The site on the alpha subunit of protocatechuate 3,4-dioxygenase from Planotetraspora posed a problem of mixed chemistry. Aromatic and aliphatic side chains lay among charged groups and exposed backbone, so a binder had to cover greasy surface without stranding the polar atoms beside it.

Target sequence: MTTPSQTVGPFFGYALPYAQGGELVPEDHPGAITVTGRVLDGEGEPVPDALLELWLGETGTRGALDRRGPGVSGFGRCPTAPDGSYRFRTARPATPYLALLVFARGLLKPVATRIYLEDAPDPLLDSLEPALRATLIARAETADAYVFDVRLQGEEETAFLEF

Starting sequence of the 91-residue minibinder: GRVKVKLNPEQKEIKRIAENAARRFLRRIESSSDKEQEVFDFFSEVFSKAEGKSRNDLMELLAPIFWKVVVEAEENGVPEEKPYEIFLRFQ

In silico complex, binder last:
Amino acid sequence: MTTPSQTVGPFFGYALPYAQGGELVPEDHPGAITVTGRVLDGEGEPVPDALLELWLGETGTRGALDRRGPGVSGFGRCPTAPDGSYRFRTARPATPYLALLVFARGLLKPVATRIYLEDAPDPLLDSLEPALRATLIARAETADAYVFDVRLQGEEETAFLEF
Amino acid sequence: GRVKVKLNPEQKEIKRIAENAARRFLRRIESSSDKEQEVFDFFSEVFSKAEGKSRNDLMELLAPIFWKVVVEAEENGVPEEKPYEIFLRFQ
Repeated sequence: MTTPSQTVGPFFGYALPYAQGGELVPEDHPGAITVTGRVLDGEGEPVPDALLELWLGETGTRGALDRRGPGVSGFGRCPTAPDGSYRFRTARPATPYLALLVFARGLLKPVATRIYLEDAPDPLLDSLEPALRATLIARAETADAYVFDVRLQGEEETAFLEF
Repeated sequence: GRVKVKLNPEQKEIKRIAENAARRFLRRIESSSDKEQEVFDFFSEVFSKAEGKSRNDLMELLAPIFWKVVVEAEENGVPEEKPYEIFLRFQ
């Protein structure tokens, strides 16, 4: 028996990915990075019907306008593939992290987290127990490619932030 | 693990701005003759009053408030893609 998608989709918005939503910058953007990973449930199984929203803050520019330069989006969306995987291409943030929202079936509201590009001193990271801190640190595969898994439940559950 | 983040004064002010805008939206949306305009007015108020504040703070602080506004707009008949289309106009 299938659950009607109308009941879930309209109220949560996660059924609304858009083409190239994970490409915050063009492929040839100088210094672009990729962030890939999987969304996993409490059993460690892929979550194929999740939606991720990536928020790129300032790229070192300040002023009256909150601008990031030509061809740079501050916002991206990527649905997970059947194996739970996702991919973003973005400019490198001025902050040590990227903000991430995750929408998934079974969550009453989106959960917020951060993707830290390195394990370095940071007011939030320093306030966390080592195990929680570790869930926020992306693994650098190359200088410009990072892996970050989101675990929605379980002993290695990602630290989700409540502001 | 769920982590409560303590807010500094700037973060509290940004959140207050968004909460005030959301309260106005919630008060108006059911009886409004132009519900899409109410959504536009919400985002316009938030981003105009928060101009010059940290973008990262806006993203993380405002997501739950934005979510509430989006859900209520959809409950009042605003097409599900419209709130995000309007939001994008401020990016």

Structures and outcomes alike were computed, not measured, with each swap judged by how a model scored the predicted interface. At the start, the binder's N-terminal strand paired with the target's C-terminal strand, while its third and fourth helices lay against a surface that included target Trp55, Phe75 and Phe103. Each variant was compared with the parent sequence, meaning the best design up to that point.

The first swap was Val5→Arg, in the loop after the binder's strand. The valine had rested against target Leu161 and Phe163 and made a backbone hydrogen bond with Glu162. Predicted affinity was lower. Arginine kept the backbone bond and Phe163, but exchanged Leu161 for Leu124 and brought its charge near target Arg114. Repulsion beside a nonpolar patch was the likely cost.

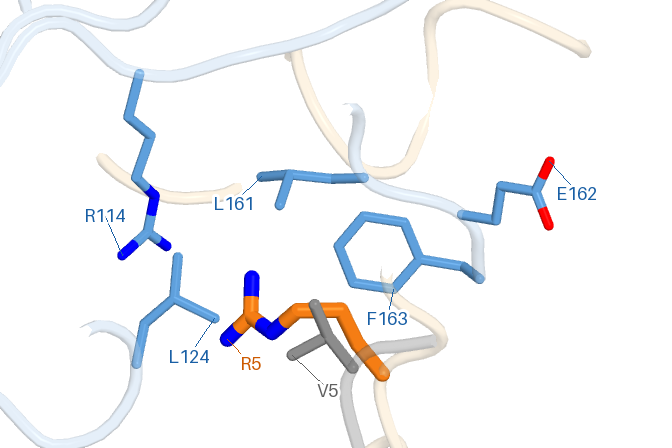
Binder Val5→Arg, with the old side chain in gray, the new one in orange, and target residues including Arg114, Leu161 and Phe163 in blue. Dashes in these pictures mark polar contacts in a single prediction; only those that persist from model to model count as bonds in the text.

Glu60→Lys reversed a charge in the binder's third helix, where glutamate had formed a salt bridge with target Arg114 and touched Ala99 and Phe163. This variant was far inferior by the score, and the model could not place it with confidence. Replacing an ion pair with two positive charges was a plausible cause.

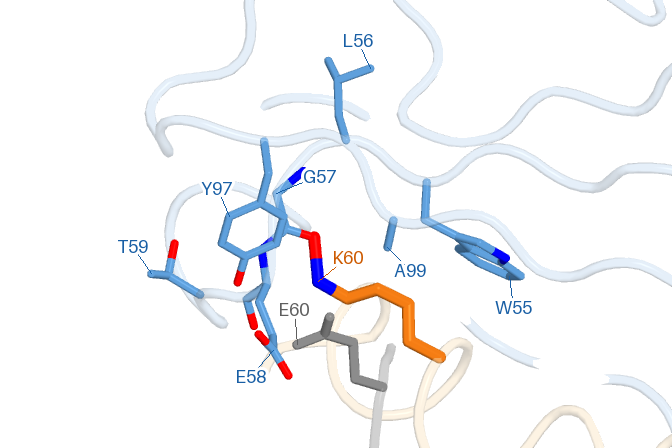
Binder Glu60→Lys near target Trp55, Tyr97 and Ala99.

In the fourth helix, binder Tyr84 lay against target Arg77 and hydrogen-bonded to it. Tyr84→Thr left predicted affinity essentially unchanged. Threonine also bonded to Arg77 and added a bond to the backbone of target Tyr14, which binder Val70 now touched. A smaller hydroxyl-bearing residue apparently sufficed, but with no clear gain the tyrosine stayed.

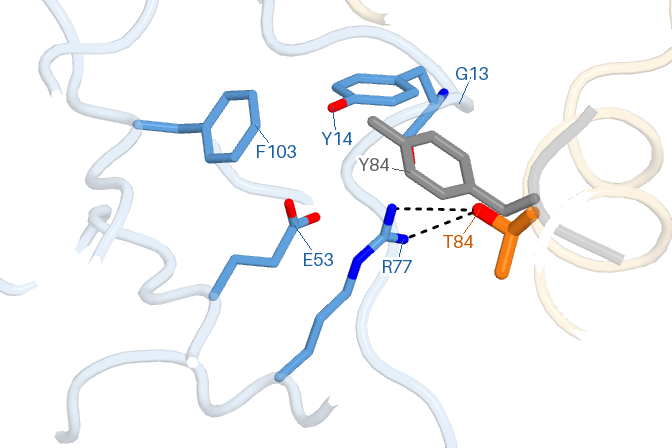
Binder Tyr84→Thr with target Tyr14, Glu53 and Arg77.

Glu60→Arg put a different base in place of the binder's partner for target Arg114. Predicted affinity was much lower, and again no reliable binding arrangement emerged. That lysine and arginine behaved alike pointed to charge more than side-chain shape.

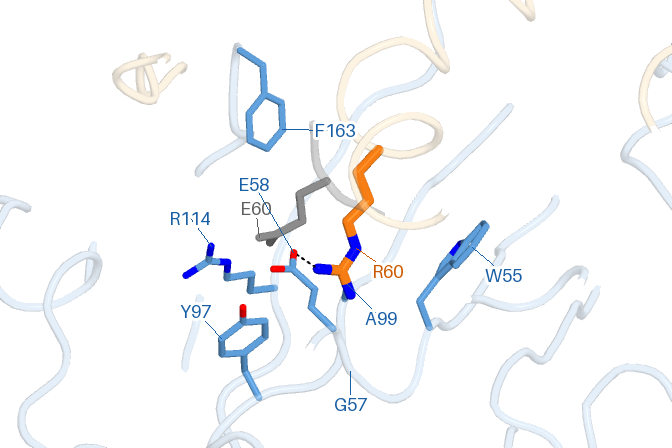
Binder Glu60→Arg with target Ala99, Arg114 and Phe163.

Glu51→Arg reversed the charge of a binder loop residue that had no persistent contact with the target. The score did not separate this variant from the parent sequence, which was retained. Arginine found no steady partner either, although binder Gly1 gained a backbone bond with target Glu157. Charge seemed to matter little at this position.

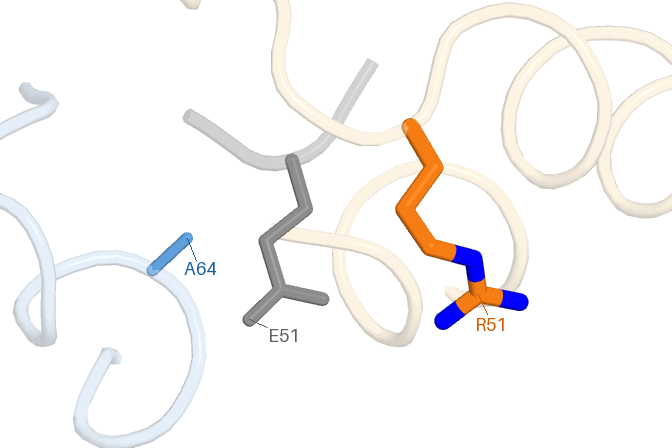
Binder Glu51→Arg and target Ala64.

Leu7→Phe enlarged a binder loop residue that leaned on target Phe163. The result was far inferior by the score. The new ring still met Phe163, but the binder shifted on the target. The contacts did not explain so large a loss, though the rigid ring may have fitted poorly in the space leucine had filled.

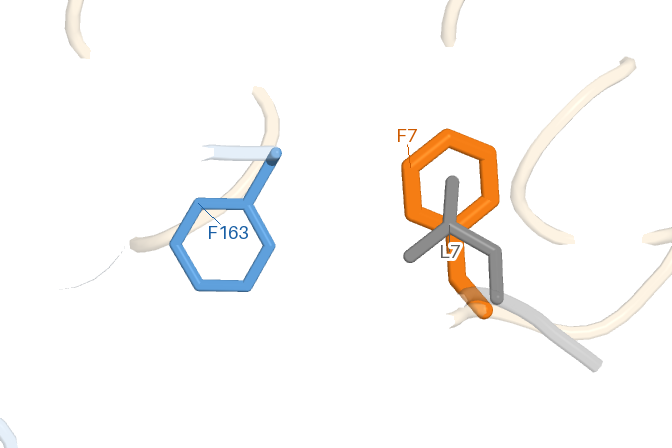
Binder Leu7→Phe beside target Phe163.

Glu74→Ala shortened a residue of the third helix that had only grazed target Phe11. Predicted affinity was much higher, and this variant became the parent sequence. Alanine settled against target Tyr14 and the binder repositioned: its Asn56 gained a hydrogen bond to the backbone of target Glu58 and a contact with Thr95, and its Met59 reached target Leu56. Removing a carboxylate from beside aromatic rings probably let the helix seat better along its length.

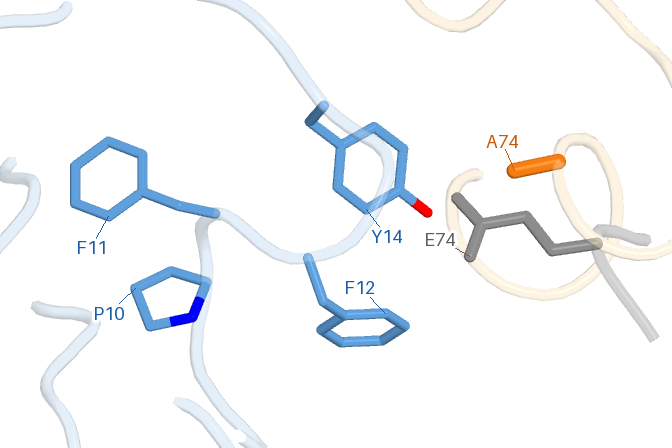
Binder Glu74→Ala with target Phe11, Phe12 and Tyr14.

Glu81→Ile, in the fourth helix, replaced another glutamate at the margin, one that just brushed target Pro17. By the score it was far inferior to the new parent sequence. The binder moved, and the backbone of Ile81 bonded to target Arg77. Binder Trp67 and Lys82 gained contacts, but Val5, Arg55 and Asn56 lost theirs with target Leu161, Gly57 and Thr95, respectively. The displacement seemed to cost more than it returned, so removing a peripheral charge was no general recipe.

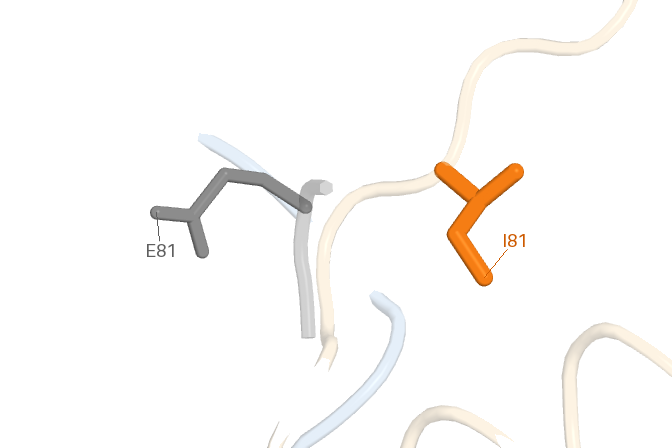
Binder Glu81→Ile, with the parent overlaid on the variant's pose and no target residue near enough to draw.

Asn56→Ser trimmed a binder side chain that touched target Gly57 and Thr95 and hydrogen-bonded to the backbone of Glu58. Predicted affinity fell. Serine made only glancing contact with target Trp55, Gly57 and Ala99, and in the shifted complex binder Arg55 and Met59 lost contacts with the same target loop, while gains appeared elsewhere. Serine was probably too short to hold the loop as the amide had.

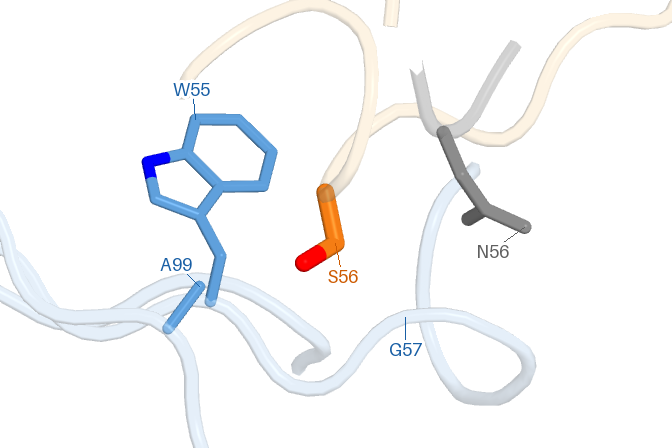
Binder Asn56→Ser, with the parent overlaid on the variant's pose, near target Trp55, Gly57 and Ala99.

Binder Met59 lay across target Trp55, Leu56 and Gly57. The swap Met59→Phe gave a variant that was inferior by the score. Phenylalanine touched the same residues, but binder Leu62 lost its contact with Trp55. A flexible chain may have shared that indole surface with its neighbors more easily than a ring could.

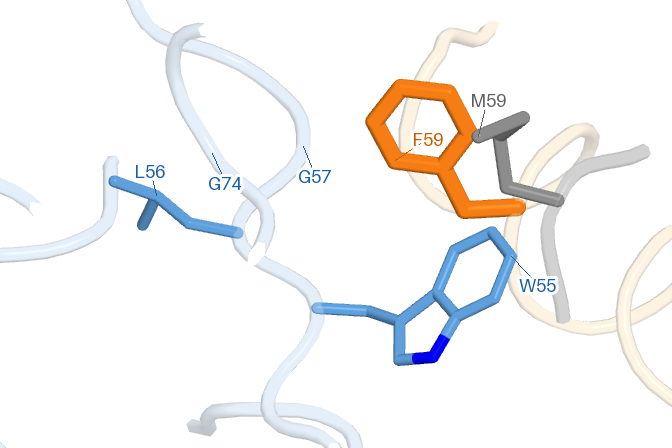
Binder Met59→Phe with target Trp55, Leu56, Gly57 and Gly74.

Arg55→Trp placed a large aromatic group early in the binder's third helix, where arginine had rested on target Gly57. Much lower predicted affinity followed. The tryptophan reached target Trp55, Gly63, Ala64 and Leu65, but the binder shifted, parting its Asn56 from target Glu58 and Thr95 and its Met59 from Leu56. The new nonpolar contacts apparently came at the expense of a better fit to the loop.

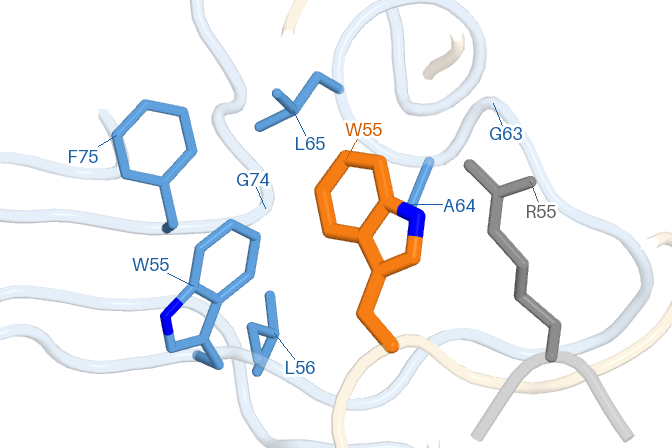
Binder Arg55→Trp, with the parent overlaid on the variant's pose, near target Trp55, Gly63, Ala64 and Leu65.

Met59→Asp introduced a short, charged side chain where the binder's methionine had covered target Trp55 through Gly57. This variant proved far inferior by the score. Aspartate kept only Trp55, and as the binder moved, its Arg55 left target Gly57, Leu62 left Trp55 and Tyr84 lost its bond to Arg77. Together with the phenylalanine result, this suggested a need for both nonpolar character and a pliable shape.

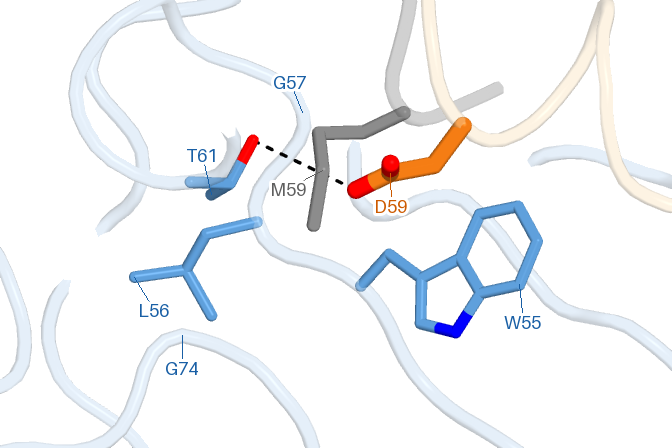
Binder Met59→Asp with target Trp55, Leu56 and Gly57.

Phe87→Trp enlarged a ring in the binder's fourth helix that touched target Trp55 and Phe75. Predicted affinity stayed about level, and the swap was not carried forward. Tryptophan kept only Phe75. In a shifted arrangement, binder Trp67 gained target Val8 and Lys109 and binder Glu80 gained Phe11, while Arg55 and Asn56 lost loop contacts. These changes may have roughly cancelled.

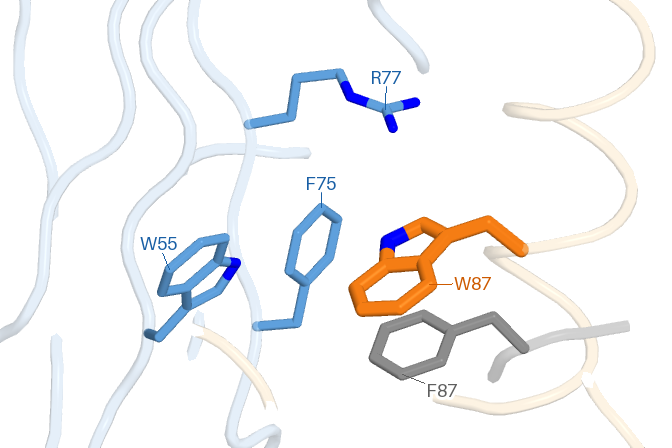
Binder Phe87→Trp with target Trp55, Phe75 and Arg77.

Glu60→Lys was then tried on the parent sequence carrying Ala74, in which the glutamate still paired with target Arg114 and touched Ala99 and Phe163. Predicted affinity was far lower. This time the lysine had a defined position, among target Trp55, Leu56, Gly57, Tyr97 and Ala99, with hydrogen bonds to Thr95 and the backbones of Leu56 and Tyr97. The binder had shifted, however, and its Arg55 and Asn56 lost loop contacts. The new bonds evidently did not make up for these losses and the missing salt bridge.

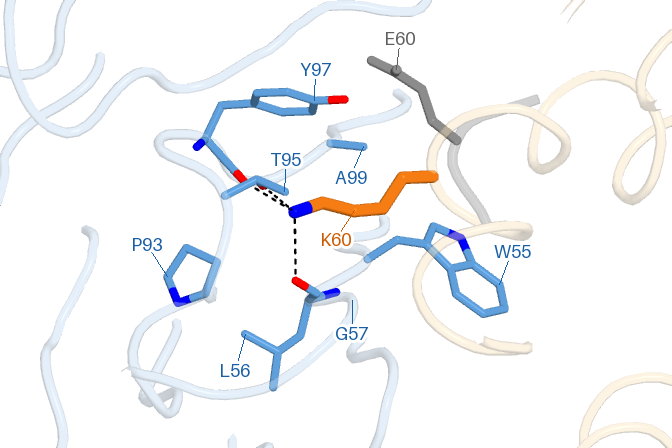
Binder Glu60→Lys in the Ala74 background, with target Leu56, Thr95 and Tyr97.

Phe43→Leu altered a residue in the binder's second helix that made no lasting contact with the target. The variant was superior by the score and became the parent sequence. Leucine also stayed clear of the target, while the backbone of binder Asn56 gained a bond to target Glu58 and Met59 lost contact with Gly57. Any benefit was presumably indirect, perhaps through the packing of the binder's helices, but the contacts did not establish a cause.

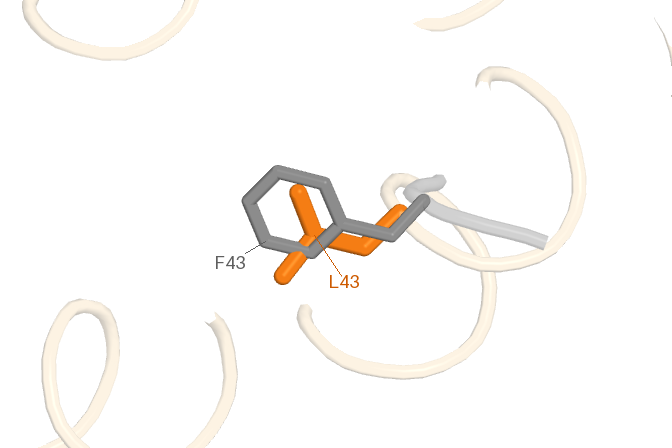
Binder Phe43→Leu, with no target residue near enough to draw.

Gly1→Asn added a side chain at the binder's N-terminus, whose backbone had bonded to target Glu157, Thr158 and Phe160. The score showed no real difference, so glycine remained. Asparagine touched target Leu132 and bonded to Glu157 and Phe160, but not Thr158, and binder Arg2 switched its salt bridge from target Glu162 to Glu157. The strand's end seemed able to trade partners without net benefit.

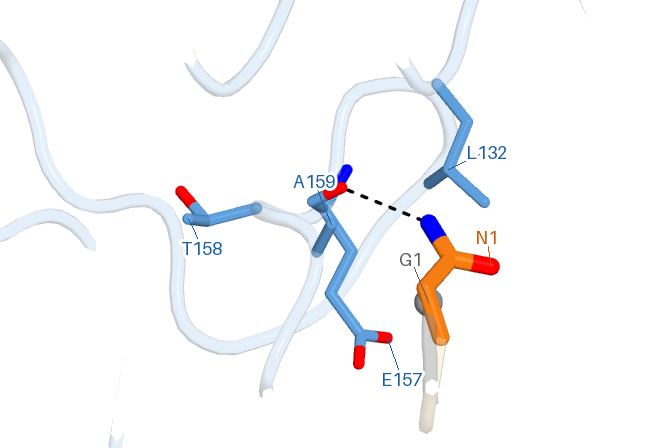
Binder Gly1→Asn with target Leu132, Glu157 and Thr158.

Ala63→Ile added bulk in the binder's third helix, where a methyl group had sat against target Trp55. Predicted affinity dropped sharply. Isoleucine touched both Trp55 and target Leu101, and binder Leu88 gained Leu16, but binder Arg55 and Asn56 lost their hold on target Gly57. The branched side chain probably propped the helix away from that loop.

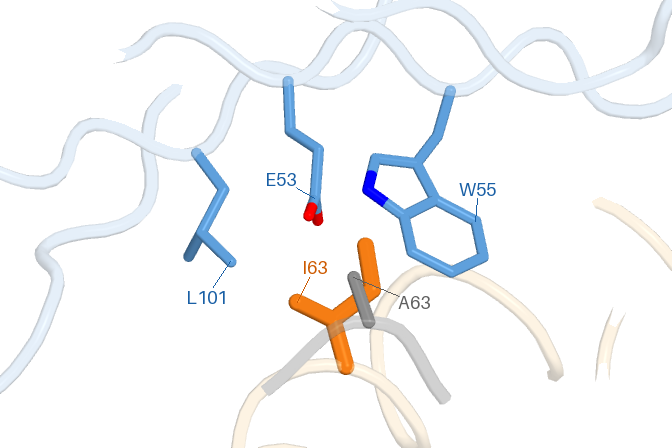
Binder Ala63→Ile with target Glu53, Trp55 and Leu101.

The best design overall carried Glu74→Ala and Phe43→Leu. It was far superior to the start by the score, and its interface was predicted with confidence.

Final sequence: GRVKVKLNPEQKEIKRIAENAARRFLRRIESSSDKEQEVFDFLSEVFSKAEGKSRNDLMELLAPIFWKVVVEAAENGVPEEKPYEIFLRFQ

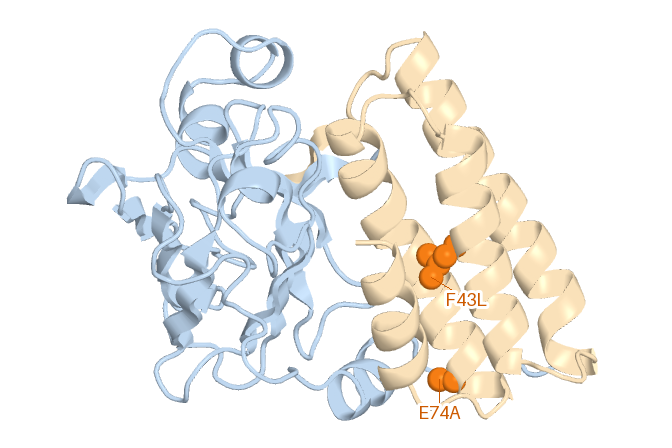
The final complex, with the target in pale blue, the binder in pale orange and the changed side chains, Leu43 and Ala74, as orange spheres.

The predictions favored a binder that paired its first strand with target Thr158 through Glu162 and covered Leu161 and Phe163 with aliphatic residues, namely Val3, Val5 and Leu7. In the third helix they favored glutamate at binder position 60 opposite target Arg114, asparagine at 56 to bond with the target's Gly57–Glu58 backbone, and flexible methionine at 59 and small alanine at 63 over target Trp55. Alanine was preferred to glutamate at binder position 74, near the target's aromatic N-terminal helix, and leucine to phenylalanine at 43, away from the interface. Binder Trp67 covered target Phe11, Phe103, Lys109 and Pro110, although its importance was not tested. The fourth helix accepted either tyrosine or threonine at 84 as a partner for target Arg77, and either phenylalanine or tryptophan at 87 against Phe75.

The changes to avoid, by these predictions, were positive charge near target Arg114, an acid at binder position 59, isoleucine at 81, and bulkier or more rigid side chains at 7, 55, 59 and 63. Added contacts often brought no predicted gain when they loosened the binder's hold on the loop following target Trp55.